Mutating a minibinder against a DUF3747 protein from Limnothrix

The site on this target, a DUF3747 domain-containing protein from Limnothrix, consists mostly of loops, where backbone groups and charged side chains lie among a few hydrophobic ones. A binder has to cover the oily patches while compensating the polar groups for the water it displaces. Here an 86-residue helical minibinder meets that surface mainly with its third and fifth helices.

Target sequence: MGAMGSWAAIPTPATPKSTTFDQQEVDQSRFIAIAQPLGTDSFKLLVLEQVSNQRLCWAESGSYPVVVDPLLVNFNFTGICGRSIDSNGFSVRVAKRDLGLQYSLRLSRRFNSVVLQGVPFGANGGPVMDIASTRGFTSGFLKLQLFPGWRFTKRSYQGRPLGHVYFTNDSFDSAVTPKDNPERSPEKPQPAVN

Starting binder: NYAKELRKILKSLKNGKNAEKKMKQAYSLLKKHLGEDRAKLIMRRLRRFTGGGDIYNFYNPGGQQPDDDKRIELVEELAEYIDEFQ

Here is the predicted structure of the unmutated complex.
Amino acid sequence: MGAMGSWAAIPTPATPKSTTFDQQEVDQSRFIAIAQPLGTDSFKLLVLEQVSNQRLCWAESGSYPVVVDPLLVNFNFTGICGRSIDSNGFSVRVAKRDLGLQYSLRLSRRFNSVVLQGVPFGANGGPVMDIASTRGFTSGFLKLQLFPGWRFTKRSYQGRPLGHVYFTNDSFDSAVTPKDNPERSPEKPQPAVN
Amino acid sequence: NYAKELRKILKSLKNGKNAEKKMKQAYSLLKKHLGEDRAKLIMRRLRRFTGGGDIYNFYNPGGQQPDDDKRIELVEELAEYIDEFQ
């Protein structure tokens, strides 16, 4: 565990936890994180919630990657779907600490995917957190599949769930374990030609 | 101290009057104590609530709040962050 000294400037499990807001566990199947293309190799993070069953908020098709049809754009989704489009609506929460002011969420193109990472702000940053991948690439809206250890939760206040969605990991060590880069390296998949 | 001054400025944005002036005051304090990159990010989040900003989240049952409540939520998140590092 040589990393303890490397992130002493970042909140750790031994420092005070967030006390104003808590997290509420949710049905993971009612949430989706999406990489929305914004032109050449840039992407916007969307998080959708199926709040009620009155109308489907999105549809999925294909695999590796899963393409998303954001059905909610076709109707007044107030009260039916949740949509979070920026850091006021989603952030990273690790070991019960709100890290939305310490880590930003960034989508980055890889050779054959788009990955979601938590990236520390400014000077004295901590390690990058690998959160999710599209596991494949094509045009359109692409589902981000959370890496092991990550799940959605909702922010809560005095027991009441709020609309803010956390990308949640219970362990800082788990959150900072590289998940995007094993023996395949960032932009070079190892082909099965041998 | 800086945390008290900043909280006062940000909570008064709810009244709407002199919002641009208060945003400039908040930016100056944030930049001085947190650096330019973090200050700009926080200001982008705050600008959402001044009426001329980014795409808004929709209210929904069980989770989504009106923009005014989202502003207060950010203010409390920021206050907790500042208190932790003072």

No experiment stands behind these structures or binding outcomes; all are predictions. Each variant is built on the current lead, the best design so far, and compared with it.

After L41F, the predicted affinity for the target is higher. The binder's Leu41, in helix 3, packs against the target's Phe121. The phenylalanine keeps that contact and also reaches the target's Ser87 as the pose shifts, so the broader ring probably fills the space better. L41F is carried forward.

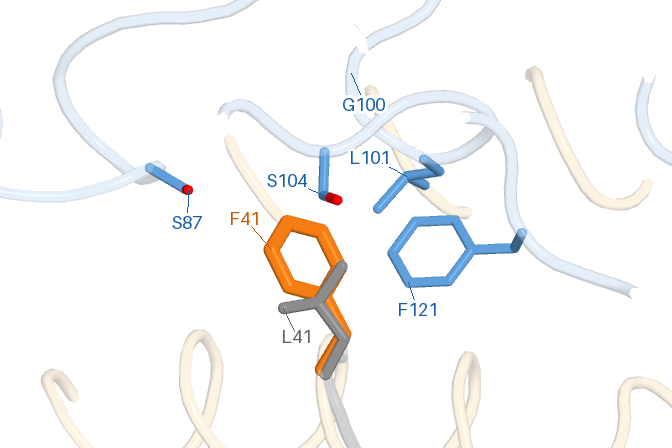
L41F near the target's Ser87 and Phe121, with the old side chain gray, the new one orange and target residues blue. Dashes in these pictures mark polar contacts in a single prediction; the text follows the consensus of the predictions, so the two can differ.

By the model's reckoning, the E76D variant is a weaker binder than the current lead. Both glutamate and aspartate at this helix 5 position rest against the target's Phe21, so the contacts do not explain the loss. The binder keeps Glu76.

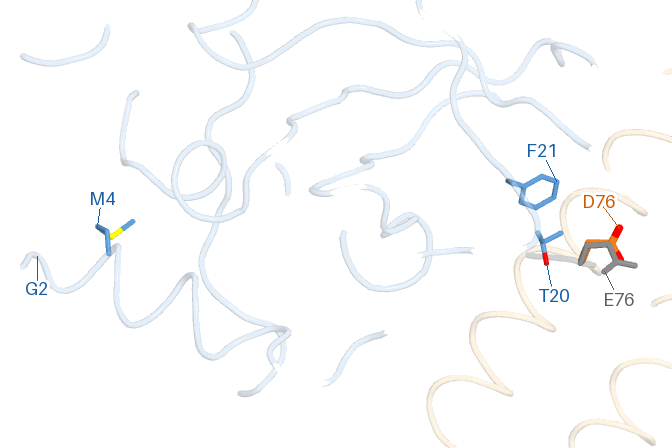
E76D beside the target's Thr20 and Phe21.

Introducing Y81V lowers the predicted affinity. The binder's Tyr81, in helix 5, lies across the target's Leu101 and Gln102, whereas valine reaches only Leu101. The pose shifts, and the binder's Lys70 loses its hydrogen bond to the backbone of the target's Asn88. Valine seems too short to stand in for the ring, and Tyr81 stays.

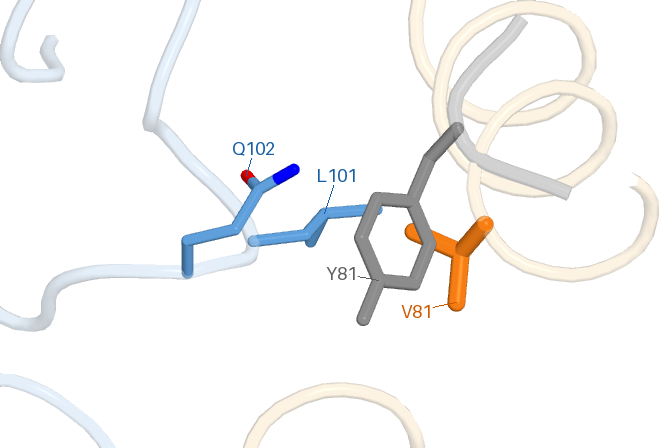
Y81V with the target's Leu101 and Gln102.

After E73I, the computed affinity is lower. The binder's Glu73, in helix 5, packs against the target's Phe21, Arg155 and Leu162 and forms a salt bridge with Arg155. Isoleucine retains only the Leu162 contact. In the shifted pose, a new salt bridge from the binder's Asp69 to the target's Arg160 apparently fails to compensate. The mutation is dropped.

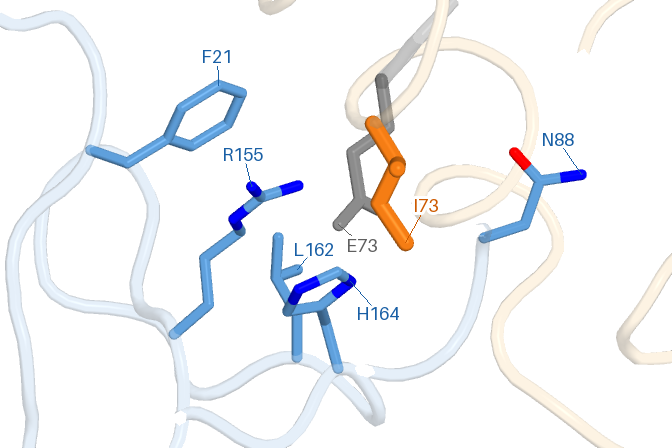
E73I among the target's Phe21, Arg155 and Leu162.

The variant with R45N and N60T is, by the model's reckoning, a far weaker binder. The binder's Arg45, in helix 3, packs against the target's Ser87 and Asn88 and hydrogen-bonds to Asn88, while Asn60, in helix 4, only grazes the target. The variant cannot be placed with confidence. Losing the arginine is the likelier cause, though neither mutation is tested alone, and neither is kept.

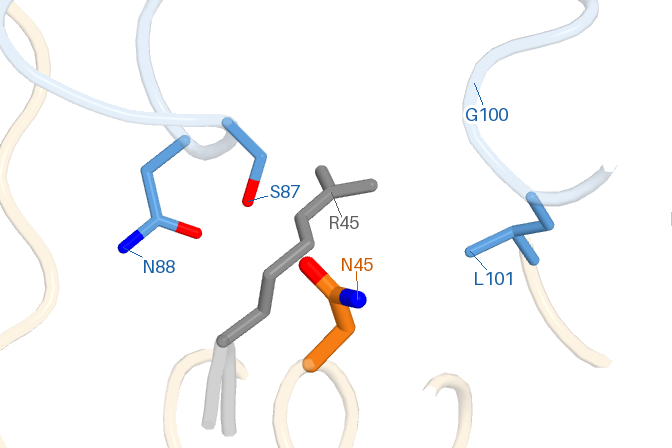
R45N beside the target's Ser87 and Asn88.

Introducing R48M into helix 3 reduces the modelled affinity. The binder's Arg48 forms a salt bridge with the target's Asp86. Methionine still touches Asp86 in a shifted pose, but offers the carboxylate no countercharge, which plausibly accounts for the loss. Arg48 stays.

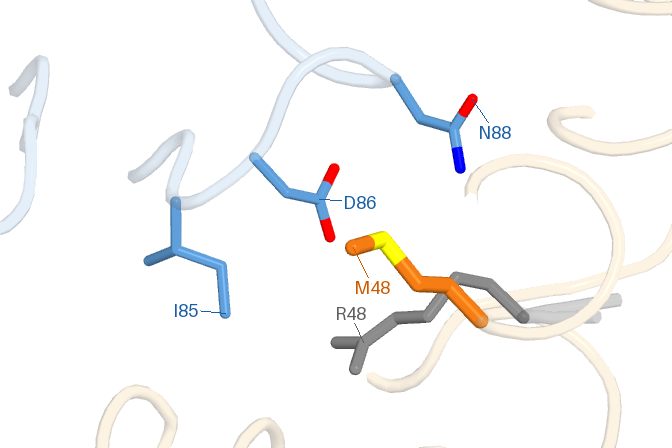
R48M next to the target's Asp86.

After R38Q, the predicted affinity is higher. In the current lead, the binder's Arg38, in helix 3, simply packs against the target's Phe121. Glutamine keeps that contact and hydrogen-bonds to the target's Asn124 and the backbone of Leu101, while the binder's Arg45 gains contact with Leu101. A shorter amide that can both donate and accept hydrogen bonds appears to suit these loops. R38Q joins L41F in the current lead.

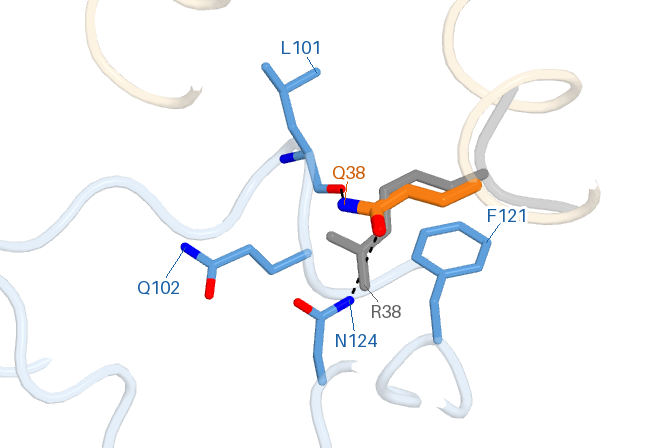
R38Q with the target's Leu101, Phe121 and Asn124.

Combining E73D and E84W gives, by the model's reckoning, a far weaker binder. Aspartate at binder position 73 keeps the salt bridge to the target's Arg155 but gives up the packing against Phe21, Arg155 and Leu162. Near the end of helix 5, tryptophan settles on the target's Thr15 and Pro16, which Glu84 only brushes, and the pose shifts. Charge alone may not suffice at position 73, but the tryptophan could also be responsible. Both mutations are dropped.

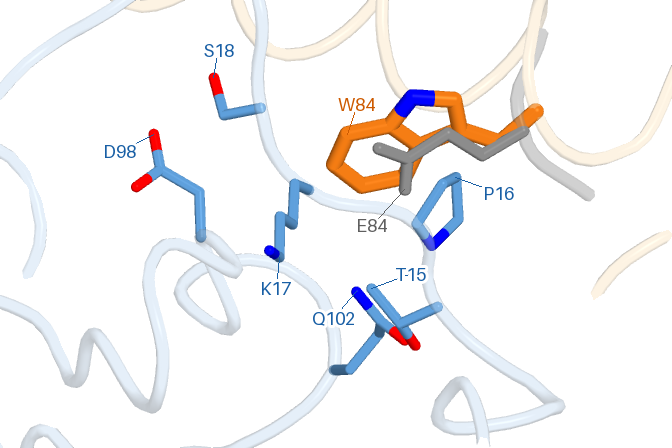
E84W near the target's Thr15, Pro16, Lys17 and Ser18.

Introducing F41H with Y81L sharply lowers the predicted affinity. Histidine at binder position 41 keeps the target's Phe121 and trades Ser87 for contact with Leu101 and a hydrogen bond to the Gly100 backbone. Leucine at position 81 still covers the target's Leu101 and Gln102, but lacks the hydrogen bond that Tyr81 makes to Asn124 in the current lead. Burying a more polar ring and losing the tyrosine could each be costly, and their effects cannot be separated. The current lead stands.

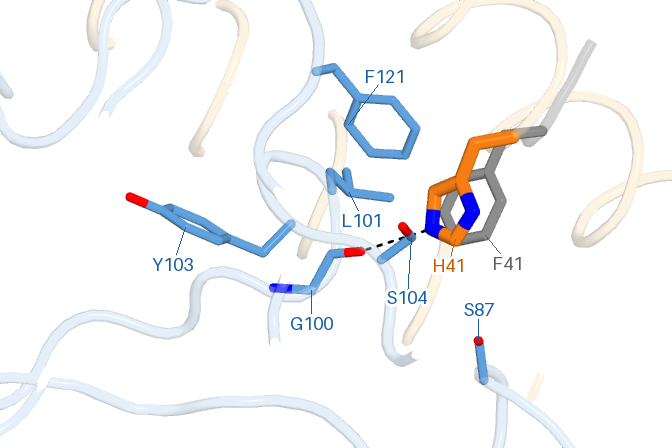
F41H among the target's Ser87, Gly100, Leu101 and Phe121.

After Q38F and E80K, the computed affinity is lower. Phenylalanine at binder position 38 packs on the target's Leu101 but cannot make the glutamine's hydrogen bonds. In helix 5, the binder's Glu80 touches the target's Ser18 and hydrogen-bonds to Thr19 and Thr20, whereas lysine hardly reaches Thr20 in the shifted pose. Polar contacts vanish at both positions, so neither mutation can be singled out. Neither is kept.

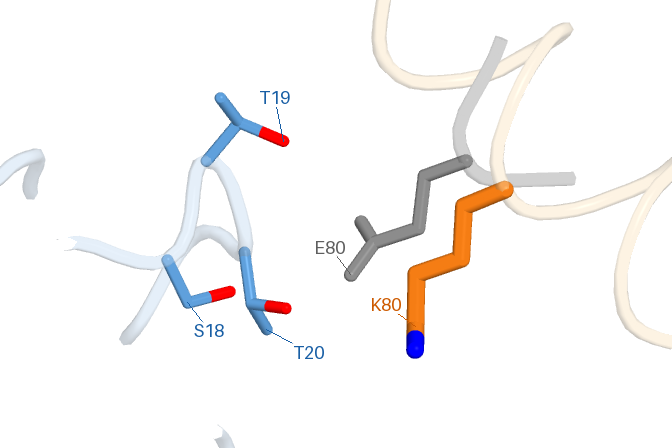
E80K beside the target's Ser18, Thr19 and Thr20.

By the model's reckoning, the E80T variant binds about as well as the current lead. The pose shifts, and threonine only skims the target's Thr19 and Thr20, giving up the glutamate's hydrogen bonds. Those bonds may be worth little, or their loss may be offset by removing a negative charge near the target's Asp98. With no clear gain, Glu80 stays.

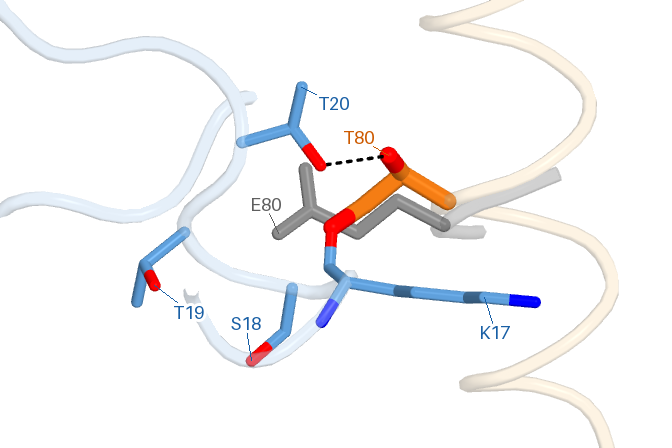
E80T beside the target's Thr19 and Thr20.

Introducing K70E into helix 5 greatly lowers the predicted affinity. The binder's Lys70 packs against the target's Asn88 and hydrogen-bonds to its backbone. Glutamate makes no lasting contact, and the pose shifts, loosening the hold of the binder's Glu80 as well. A carboxylate cannot donate a hydrogen bond to a backbone carbonyl, which is a likely reason. Lys70 is retained.

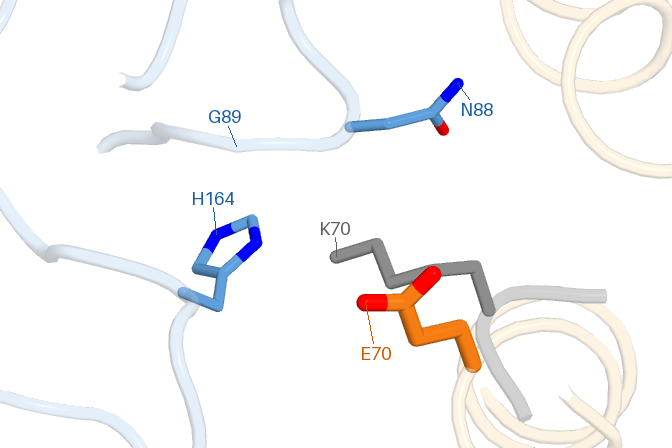
K70E near the target's Asn88 and Gly89.

After Q65Y, the modelled affinity is about the same. The binder's Gln65, in a loop, hydrogen-bonds to the backbone of the target's Gly163. Tyrosine instead hydrogen-bonds to the target's Glu49 and Lys154 and packs against Lys154, Leu162 and Gly163. The contacts do not reveal why this broader footprint brings no benefit. The mutation is not adopted.

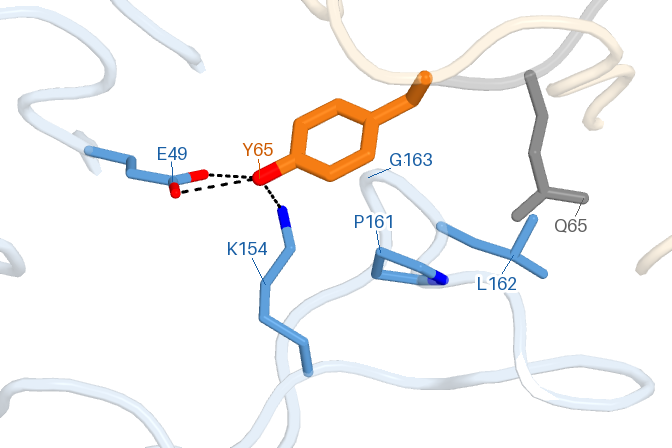
Q65Y near the target's Glu49, Lys154, Leu162 and Gly163, with the old binder laid onto the new pose.

By the model's reckoning, the Y81T variant is a weaker binder than the current lead. Threonine touches the target's Leu101 but loses the packing on Gln102 and the hydrogen bond to Asn124. Together with valine, this suggests that the position needs reach, which a hydroxyl on a short side chain cannot supply. The binder keeps Tyr81.

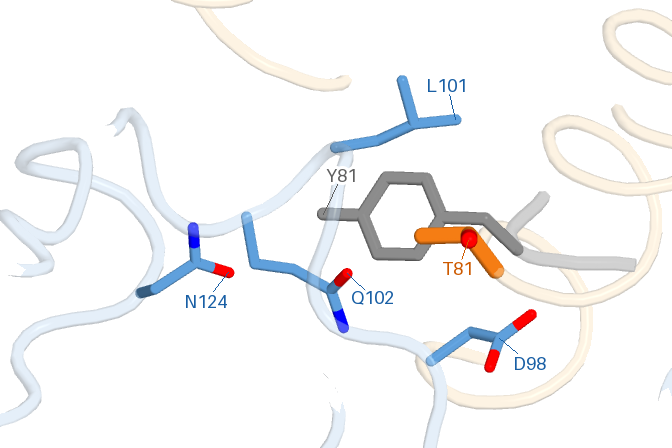
Y81T with the target's Leu101, Gln102 and Asn124.

Introducing E73L lowers the computed affinity. Leucine packs against the target's Phe21, Tyr157 and Leu162, but leaves Arg155 without this salt bridge. The pose shifts, and the binder's Glu76 comes off the target's Phe21. Alongside the isoleucine and aspartate variants, this points to a need for both glutamate's charge and its length. Glu73 stays.

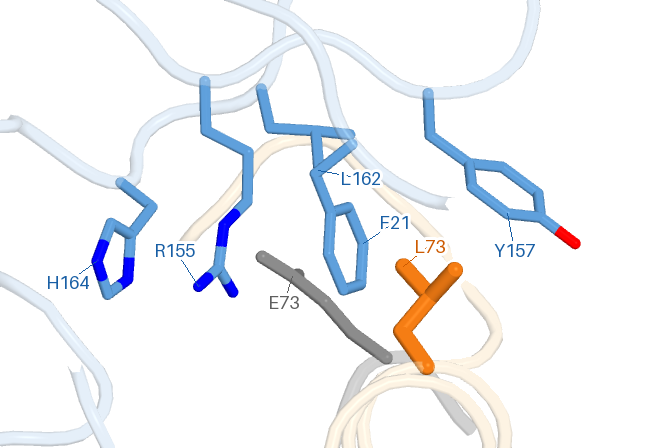
E73L among the target's Phe21, Arg155, Tyr157 and Leu162.

After L74M and E77Y, both in helix 5, the predicted affinity is far lower. The binder's Leu74 is only just in contact with the target's Asn88, while Glu77 packs on the target's Leu101 and forms a salt bridge with Arg155. No reliable pose emerges for the variant. Swapping that acid for a bulky ring is the more obvious suspect, but the methionine cannot be cleared. Both are discarded.

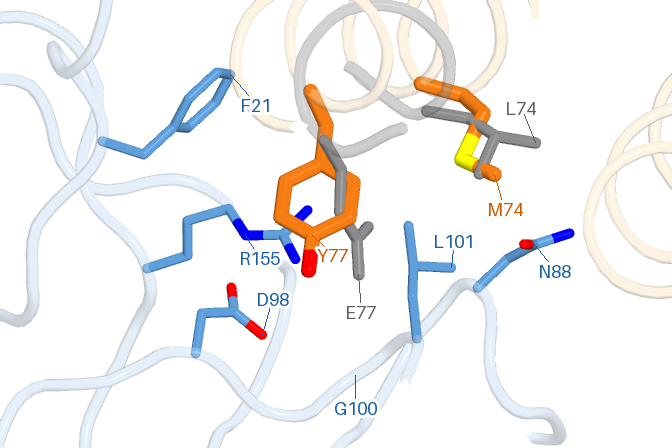
E77Y and L74M near the target's Asn88, Leu101 and Arg155.

With F49V and P61N, the model reckons the variant a stronger binder than the current lead. Valine at binder position 49, in helix 3, packs against the target's Asn88, as the phenylalanine does. In helix 4, the binder's Pro61 rests on the target's Phe77, whereas asparagine has no persistent contact. The pose shifts, but the contacts do not explain the gain, and neither mutation can be credited alone. Both are carried forward.

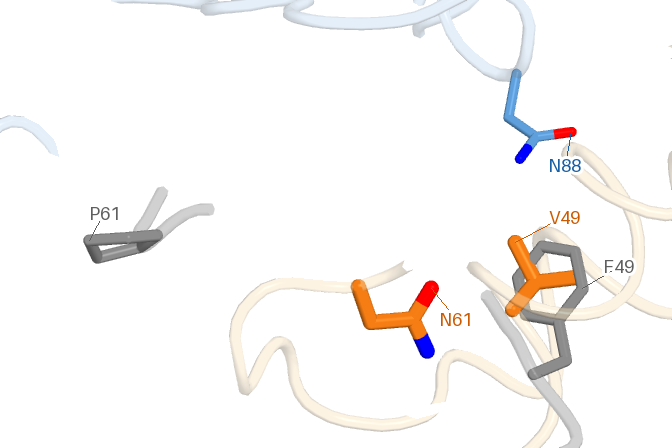
P61N and F49V with the target's Asn88, the old binder laid onto the new pose.

Introducing G62D leaves the predicted affinity about the same. In the current lead, the binder's Gly62 sits in a loop with no stable target contact. Aspartate only grazes the target's Arg83, probably too loosely for the opposite charges to matter. Gly62 stays.

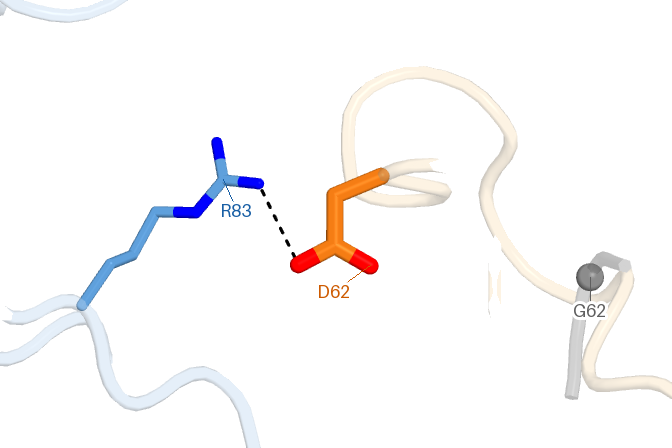
G62D near the target's Arg83, with the old binder laid onto the new pose.

The best design overall carries R38Q, L41F, F49V and P61N. It is predicted to bind far better than the starting design, and its interface is modelled with confidence.

Final binder: NYAKELRKILKSLKNGKNAEKKMKQAYSLLKKHLGEDQAKFIMRRLRRVTGGGDIYNFYNNGGQQPDDDKRIELVEELAEYIDEFQ

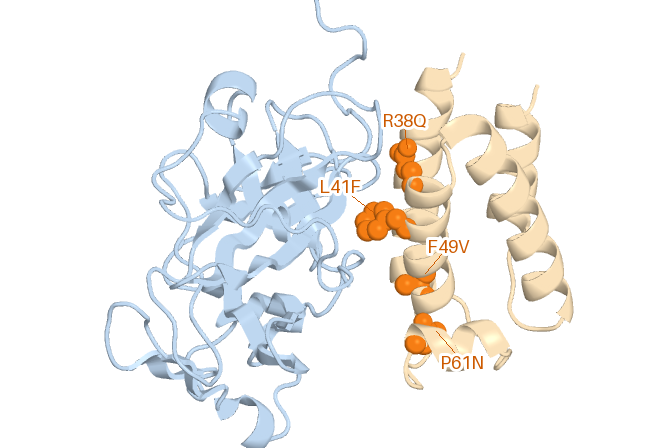
The final complex, with the target pale blue, the binder pale orange and the side chains that differ from the start as orange spheres.

On binder helix 3, the predictions favor an amide at position 38 for the target's Leu101 backbone and Asn124, and a nonpolar aromatic ring at 41 against the target's Ser87, Ser104 and Phe121. They support keeping arginine at 45, which in the final model hydrogen-bonds to the target's Ser87, Asn88 and Gly100. Arginine is also preferred to methionine at 48, although in the final model it packs on the target's Asp86 without a salt bridge. Valine at 49 and asparagine at 61 are supported only as a pair.

On helix 5, the predictions favor a long hydrogen-bond donor at 70 for the target's Asn88 backbone, glutamate at 73 and probably 77 for the target's Arg155, and glutamate over aspartate at 76. Tyrosine at 81, with the binder's Ile42 and Leu78, covers the target's Leu101. Positions 62, 65 and 80 each tolerate a substitution without gain. The changes to avoid are reversing the charge at 70, replacing the acid at 73 with a hydrophobic side chain, and shrinking the side chain at 81.